The starting design was an 85-residue helical minibinder, set against a DUF309 domain-containing protein. Every structure and binding effect described here was predicted by computation, not measured.

Target sequence: MTMELDWSCGELAEGLRCYCAEEFFLAHEHWELVWLRLPEPEKTFLQALIQVAAAFHHLQRGNRQGAESLLRHAQRRMEPLPDVFGGIAVEPLRRQIEERLSALEARDMPLLRLASPQIQPARTRSSDVGVPAKRGFPSGMTNKGSYT

Starting binder sequence: SEEEERRIFFKLLSELKKKEVKDFEELKEAIREFARHLRENGLPRVARYFKLYFFDVVFDKAKELGLSEEEVEEIYKFVEEEVFQ

Predicted structure:
């Protein structure tokens, strides 16, 4: 049984906003408020996202070894997931985590210049997308009412 | 409850944070003691959920001791075996 995670409001959204602003400690704090109350498998998935944020918190502190440990744990938790899970595009996230781990292991760039993986909410169906700009106005329009 | 587990974890982490260690070997013993206390409280897995905080404490102590990069790597391997297994 899975619960839907809503990334558009509440602590999930605040954590994502913090994450995107590179406020990784705060992102971790917001997500922890939700994580403990989640059922599996969503609990483990959010734990993995928390670990990504924690890894980059530690990179900002210069803690390469802690960041590597946290990213490897997050990677393991995401490995069995489908390409979209918990409302997140997991496939590009997994790829970016792998790239960051390789860079950390190679030790060939400054830790503070290693960008955090993007965490992208998966698109939900939107009724507004059903009117493409190219086809938004049919020439054979019947008699529809006023437009105000 | 998970709130109780969090409270116990942070109490034990605070004890580790306050413990004065003089060198690399004493740091390892302090971490081993922390892991033992977690197990004694029936919480052998709880540190996995709060790694951010645990790693802050370990990193701060390693910096205070001036540990080499090799010693820091050894600490993280030790932690994986003793605390997170």

The binder lay on the target mainly through its third and fourth helices. On helix 3, L52 and Y53 rested against target F25 and H28, F55 covered target G66 and L70, D56 reached target H57 and R61, and F59 leaned on the target loop at G62 and N63. Helix 4 ran past target Q65, with binder Y76 hydrogen-bonded to target N63. Helix 1 touched target E32, L36 and K43. Each variant was compared with the parent sequence, meaning the best design up to that point.

The substitutions Y49T, D56Q and E80S, applied to the starting design, yielded a much looser predicted binder. The variant could not be placed reliably on the target. It had given up a ring against target W35, a charge paired with target R61 and a carboxylate bonded to target S69 and H73, and any of these losses could have mattered.

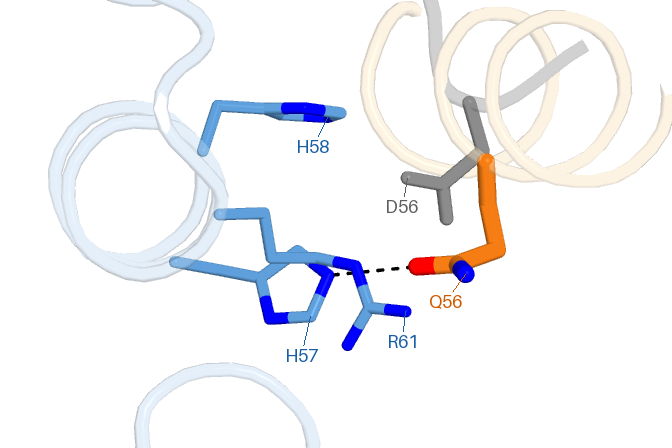
D56Q is shown with the old side chain in gray, the new one in orange, and target H57, H58 and R61 in blue. Only one of the repeated predictions is pictured each time, with dashes for its possible hydrogen bonds; the text counts only contacts that most of the models share.

Together, V72A and E73D pushed predicted binding sharply upward. The small A72 only grazed target Q65, while D73 hydrogen-bonded to it and kept the salt bridge to target R107. Binder E69 also gained a hydrogen bond to that glutamine. Shorter side chains may have let its amide find polar partners. This variant became the parent sequence.

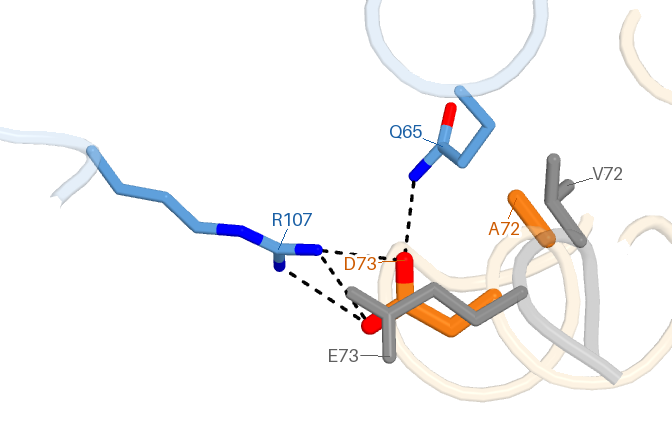
E73D and V72A are shown with target Q65 and R107.

The Y49R and F55H variant was predicted to bind less avidly than the parent sequence. R49 formed a salt bridge with target E32, but H55 lost the phenylalanine's contact with target S69. A smaller, more polar ring may have suited the surface around target G66 and L70 less well, although neither substitution was tested alone.

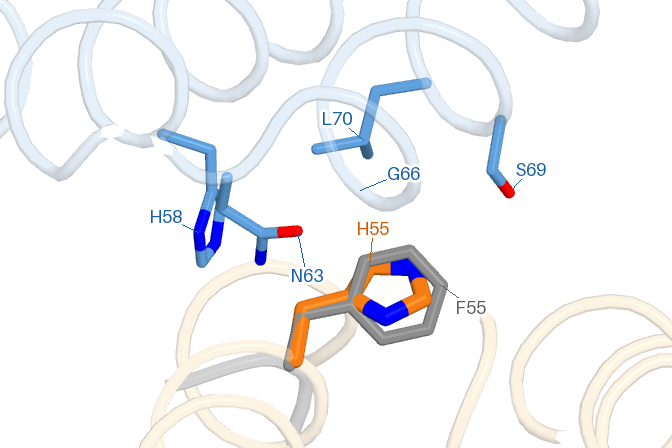
F55H is shown with target H58, G66, S69 and L70.

Against the parent sequence, Y49F with L52E was predicted to lose on binding. F49 left target W35 for target Q47 and R77. E52 hydrogen-bonded to target H28, but gave up the leucine's packing against target F25 and brought a negative charge close to target E32. Repulsion and lost nonpolar contact were both plausible costs.

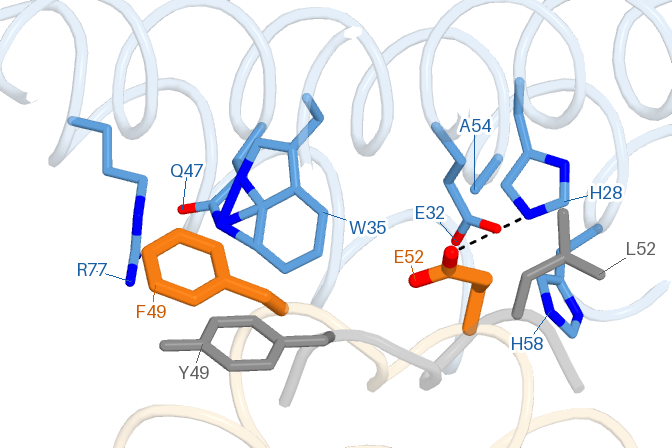
L52E and Y49F are shown with target H28, E32, W35, Q47 and R77.

For the Y76W variant, predicted affinity fell relative to the parent sequence. Tryptophan still lay against target Q65 and G66 and touched target N63, but the hydrogen bond to that asparagine was gone. A larger ring apparently could not replace a well-placed hydroxyl.

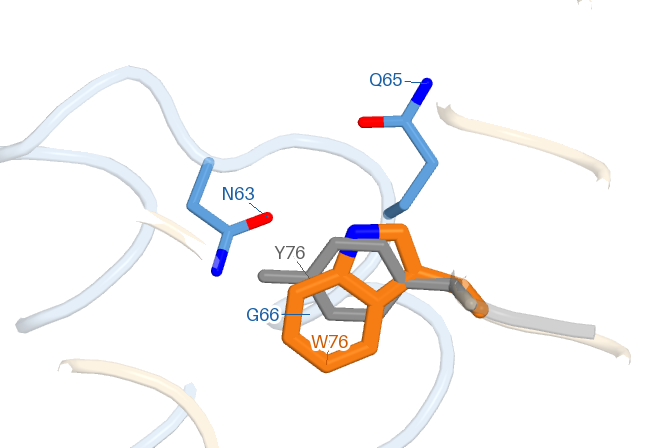
Y76W is shown with target N63, Q65 and G66.

With D56I, the binder was expected to hold the target far less avidly, and no dependable arrangement of the complex emerged. The aspartate had hydrogen-bonded to target H57 and paired with target R61. Isoleucine offered neither a hydrogen-bonding group nor a charge, which probably made it a poor match for this polar site.

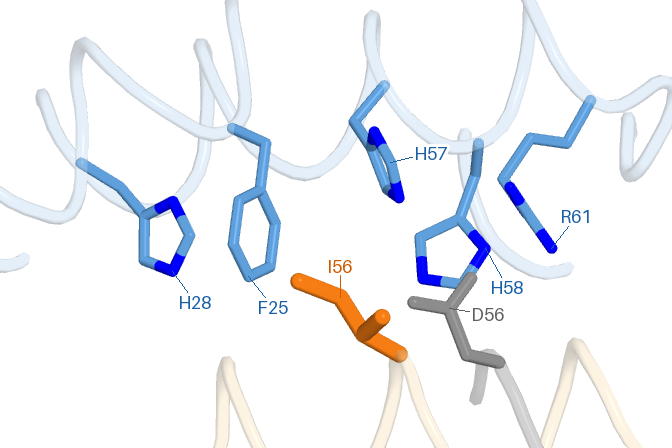
D56I is shown with target H57, H58 and R61.

Y76H, applied to the parent sequence, yielded a looser predicted binder. Histidine kept contact with target Q65 but lost target G66 and the hydrogen bond to target N63. A new salt bridge from binder D73 to target R64 did not compensate. As with tryptophan, the result suggested that the tyrosine's hydrogen bond mattered.

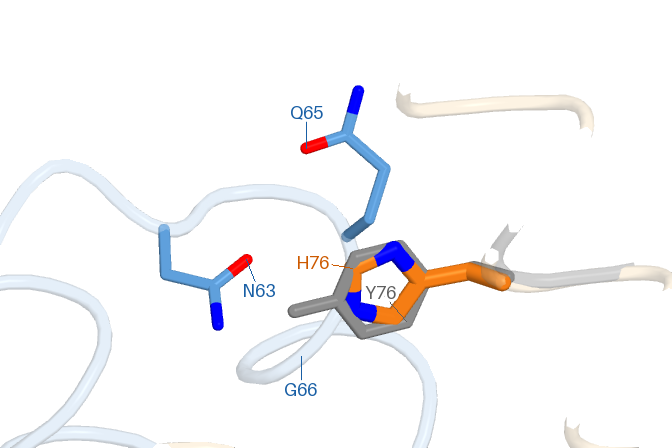
Y76H is shown with target N63, Q65 and G66.

F59E pushed computed binding steeply downward and left the binder's placement uncertain. The phenylalanine had lain across target R61, G62 and N63. Although an acid near arginine could look attractive, this patch seemed to prefer a broad, flat ring.

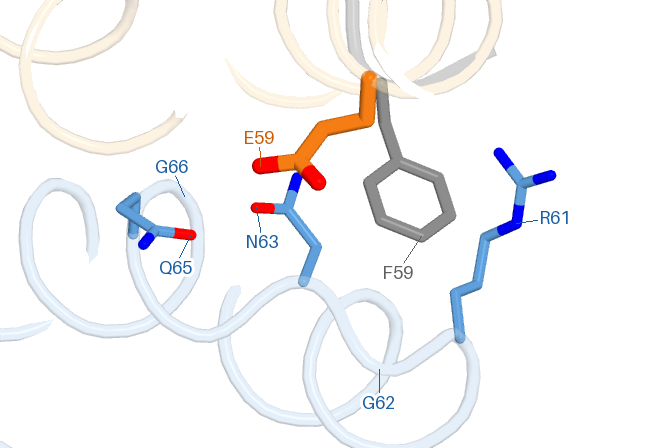
F59E, laid onto the earlier design's pose, is shown with target R61, G62 and N63.

The L52M variant was predicted to bind about as well as the parent sequence. Methionine touched the same target residues, F25, H28, A54 and H57, and the backbone hydrogen bond to target H58 persisted. One nonpolar side chain apparently stood in for another, and leucine was retained.

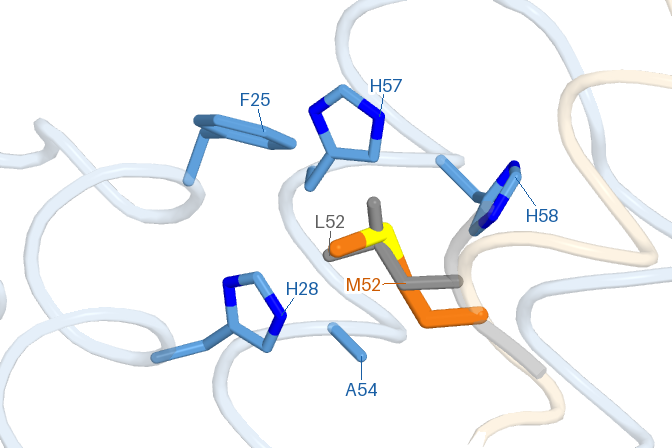
L52M is shown with target F25, H28, A54, H57 and H58.

Against the parent sequence, Y49N with D56I lost heavily on predicted binding. There was no trustworthy complex from which to read new contacts. D56I alone had already done similar harm, presumably by removing the polar partner of target H57, so this variant said little about asparagine at binder position 49.

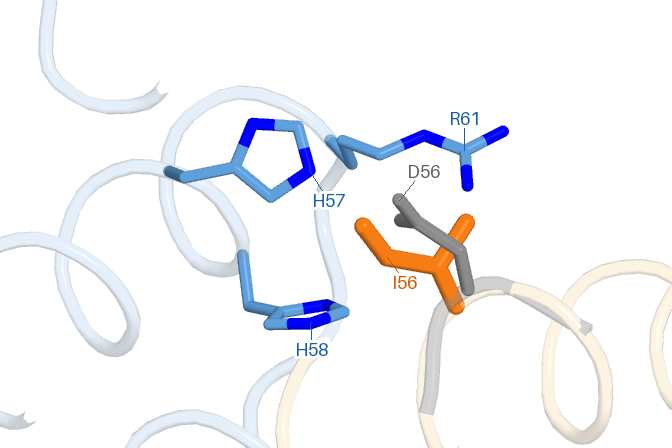
D56I, laid onto the earlier design's pose, is shown with target H57, H58 and R61.

For the Y49H, Y53W and E80L variant, modelled affinity fell far below that of the parent sequence. The tyrosines had rested on target W35, F25 and H28, and the glutamate had hydrogen-bonded to target S69. Altered ring shapes or the lost polar group might have been responsible, but the variant's position was too uncertain to tell.

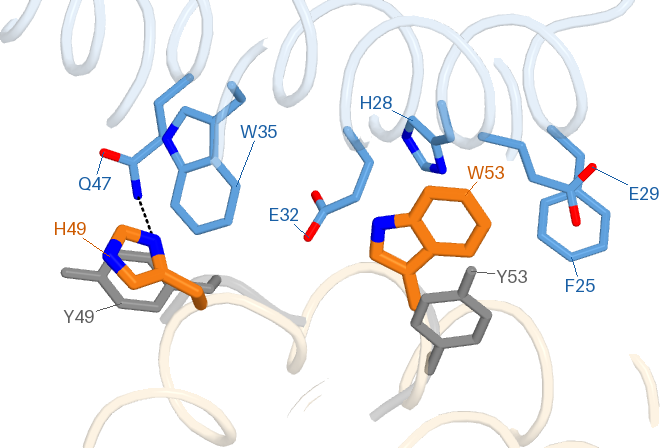
Y53W and Y49H are shown with target F25, H28, E29, E32 and W35.

With F50M, Y53D and D56N, the design was expected to bind far less avidly, and it found no convincing fit. F50 had only brushed target E32. Y53D replaced the ring against target F25 and H28 with an acid near target E29, while D56N removed the charge facing target R61. Both looked unfavorable, though their effects could not be separated.

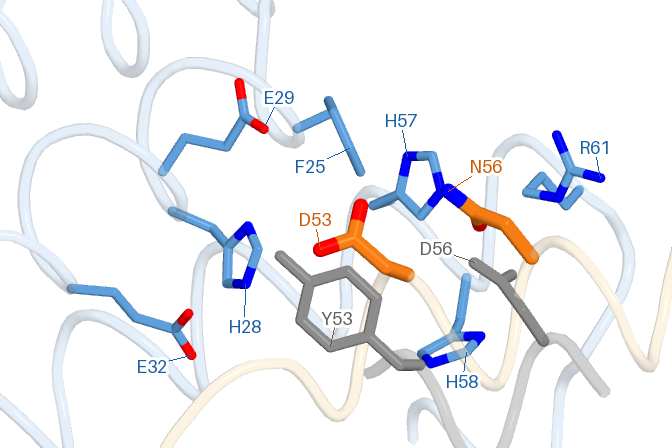
D56N and Y53D are shown with target F25, H28, E29, H57 and R61.

Y49H, F59T and Y76N, applied together, yielded a much looser predicted binder with no reliable placement. The original rings had met target W35, the target loop around G62, and target Q65, respectively. The result agreed with earlier losses at binder positions 59 and 76 without singling out either.

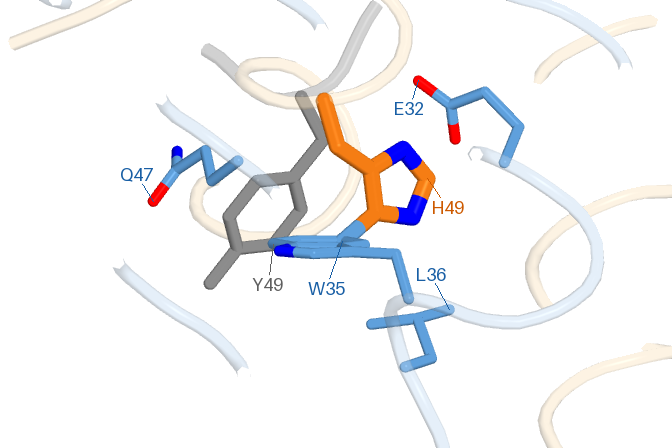
Y49H is shown with target E32, W35, L36 and Q47.

D73G with E80F pushed predicted binding a long way downward. Glycine surrendered the hydrogen bond to target Q65 and the salt bridge to target R107, and may also have destabilized helix 4. F80 lay against target S69 and H73 but could not keep the glutamate's hydrogen bond. Binder L52 lost its backbone hydrogen bond to target H58, suggesting that the disturbance had spread to helix 3.

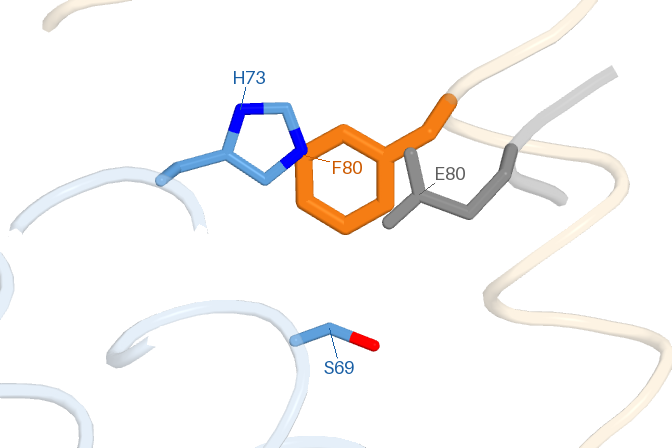
E80F is shown with target S69 and H73.

The E2A, Y49N and L52T variant was predicted to bind more avidly than the parent sequence. T52 stayed against target F25 and A54 and added a hydrogen bond to target H28, without the charge that glutamate had brought there. N49 kept contact with target W35 and made a backbone hydrogen bond to target Q47, while A2 only skimmed target L36. Nearby, binder R48 and Y53 gained hydrogen bonds to target Q51 and E29, and binder F50 met target W35. Helix 3 may have settled into a better fit, and all three substitutions were carried forward.

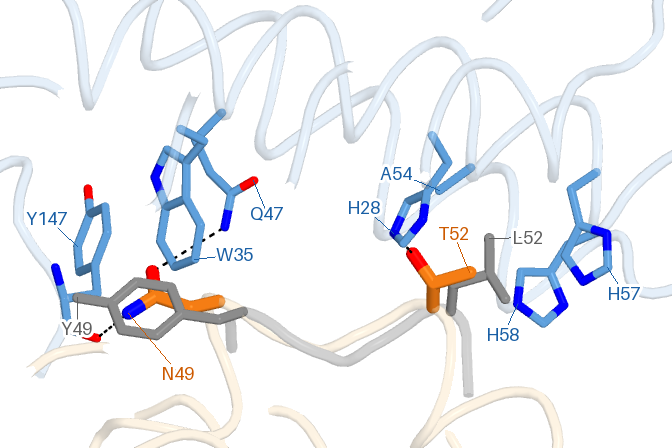
L52T and Y49N are shown with target H28, W35, Q47, A54 and H58.

Against this new parent sequence, K51M won on predicted binding. The lysine had hydrogen-bonded to target S69 and H73, but its positive charge sat close to target R76. Methionine nestled against target S69, L70 and H73, while binder E80 gained a salt bridge to target R76 and binder F84 reached target H73. Nonpolar packing and relief from repulsion probably outweighed the lost hydrogen bonds. K51M joined the parent sequence.

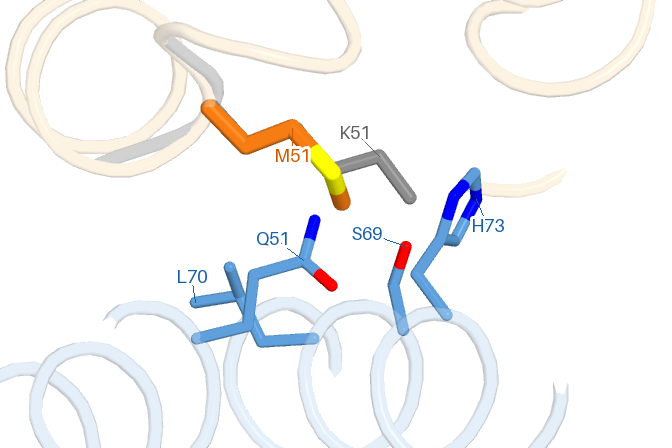
K51M is shown with target Q51, S69, L70 and H73.

For the F59W and F84L variant, computed affinity stayed about level. W59 covered target R61, G62 and N63 as before and added a hydrogen bond to the arginine's backbone, whereas L84 scarcely reached target H73. A gain may have offset a loss, or both substitutions may have been nearly neutral. Neither was kept.

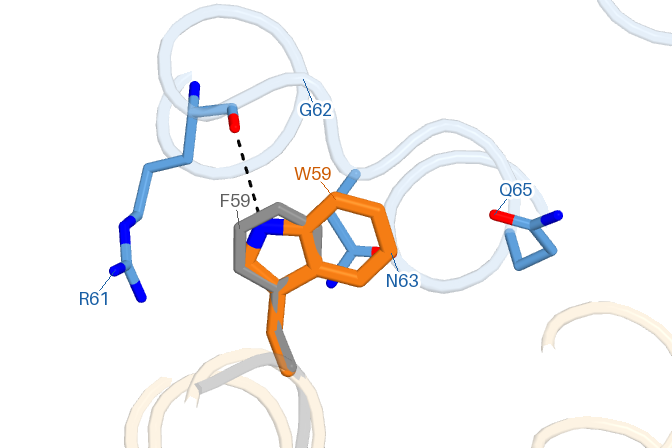
F59W is shown with target R61, G62, N63 and Q65.

With D56E, the design was expected to bind much as before. Glutamate preserved the hydrogen bond to target H57 and the contact with target H58, though not the salt bridge to target R61. That bridge therefore seemed dispensable when an acid still engaged the histidines. The parent sequence kept D56.

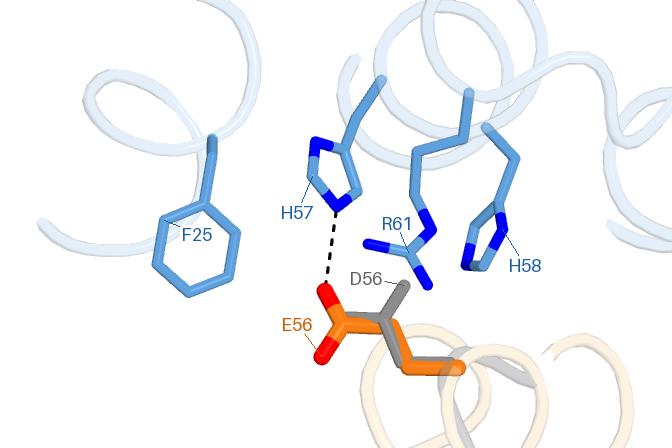
D56E is shown with target F25, H57, H58 and R61.

N49S and F84S, applied to the parent sequence, yielded a far looser predicted binder. S49 stayed on target W35 but switched its hydrogen bond from target R77 to target Q47. S84 left target H73 and found no lasting partner, and binder A2 and R6 both lost contact with target L36. Packing seemed to have thinned at both edges of the interface, though neither substitution could be blamed alone.

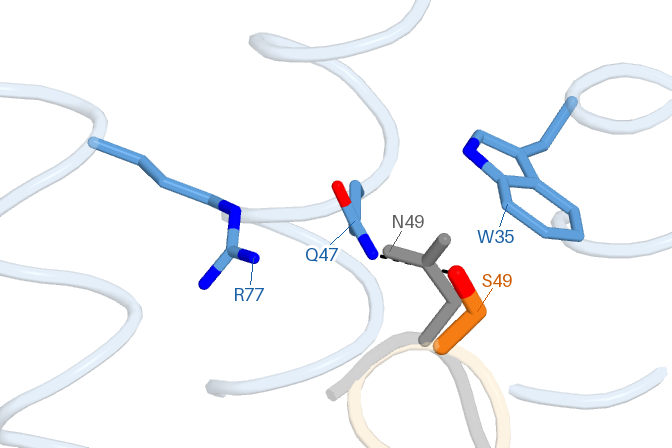
N49S is shown with target W35, Q47 and R77.

The best design overall carried E2A, Y49N, K51M, L52T, V72A and E73D. It was predicted to bind far better than the starting design, and its interface was modelled with confidence.

Final binder sequence: SAEEERRIFFKLLSELKKKEVKDFEELKEAIREFARHLRENGLPRVARNFMTYFFDVVFDKAKELGLSEEEADEIYKFVEEEVFQ

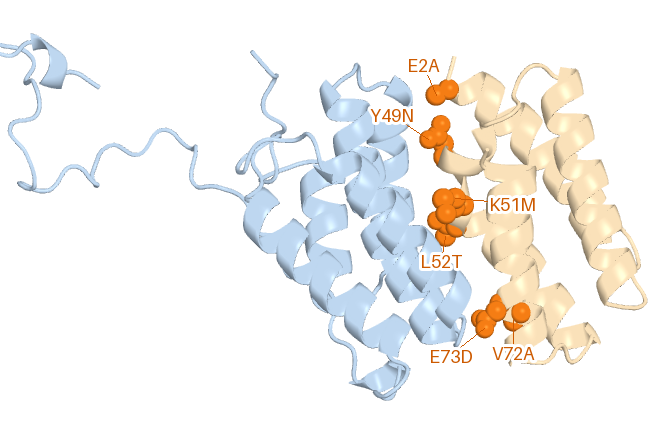
The whole final complex is shown with the target in pale blue, the binder in pale orange, and side chains that differ from the start as orange spheres.

Taken together, the predictions favored an interface built around binder helix 3. They supported an acid at position 56 facing target H57, an aromatic ring at 59 over the target loop, and uncharged methionine rather than lysine at 51, near target R76. Position 52 accepted leucine or methionine, and threonine there accompanied asparagine at 49 and alanine at 2 in a joint gain. The rings of Y53 and F55 appeared worth keeping, although they were changed only in combinations.

On binder helix 4, the predictions favored the short pair A72 and D73 beside target Q65, tyrosine at 76 for its hydrogen bond to target N63 and, less certainly, E80 and F84 near target H73. They argued against isoleucine at binder position 56, an acid at 59, and tryptophan or histidine at 76. On the weaker evidence of combined substitutions, they also discouraged glycine at 73 and acids at 52 or 53, close to the target's own E29 and E32.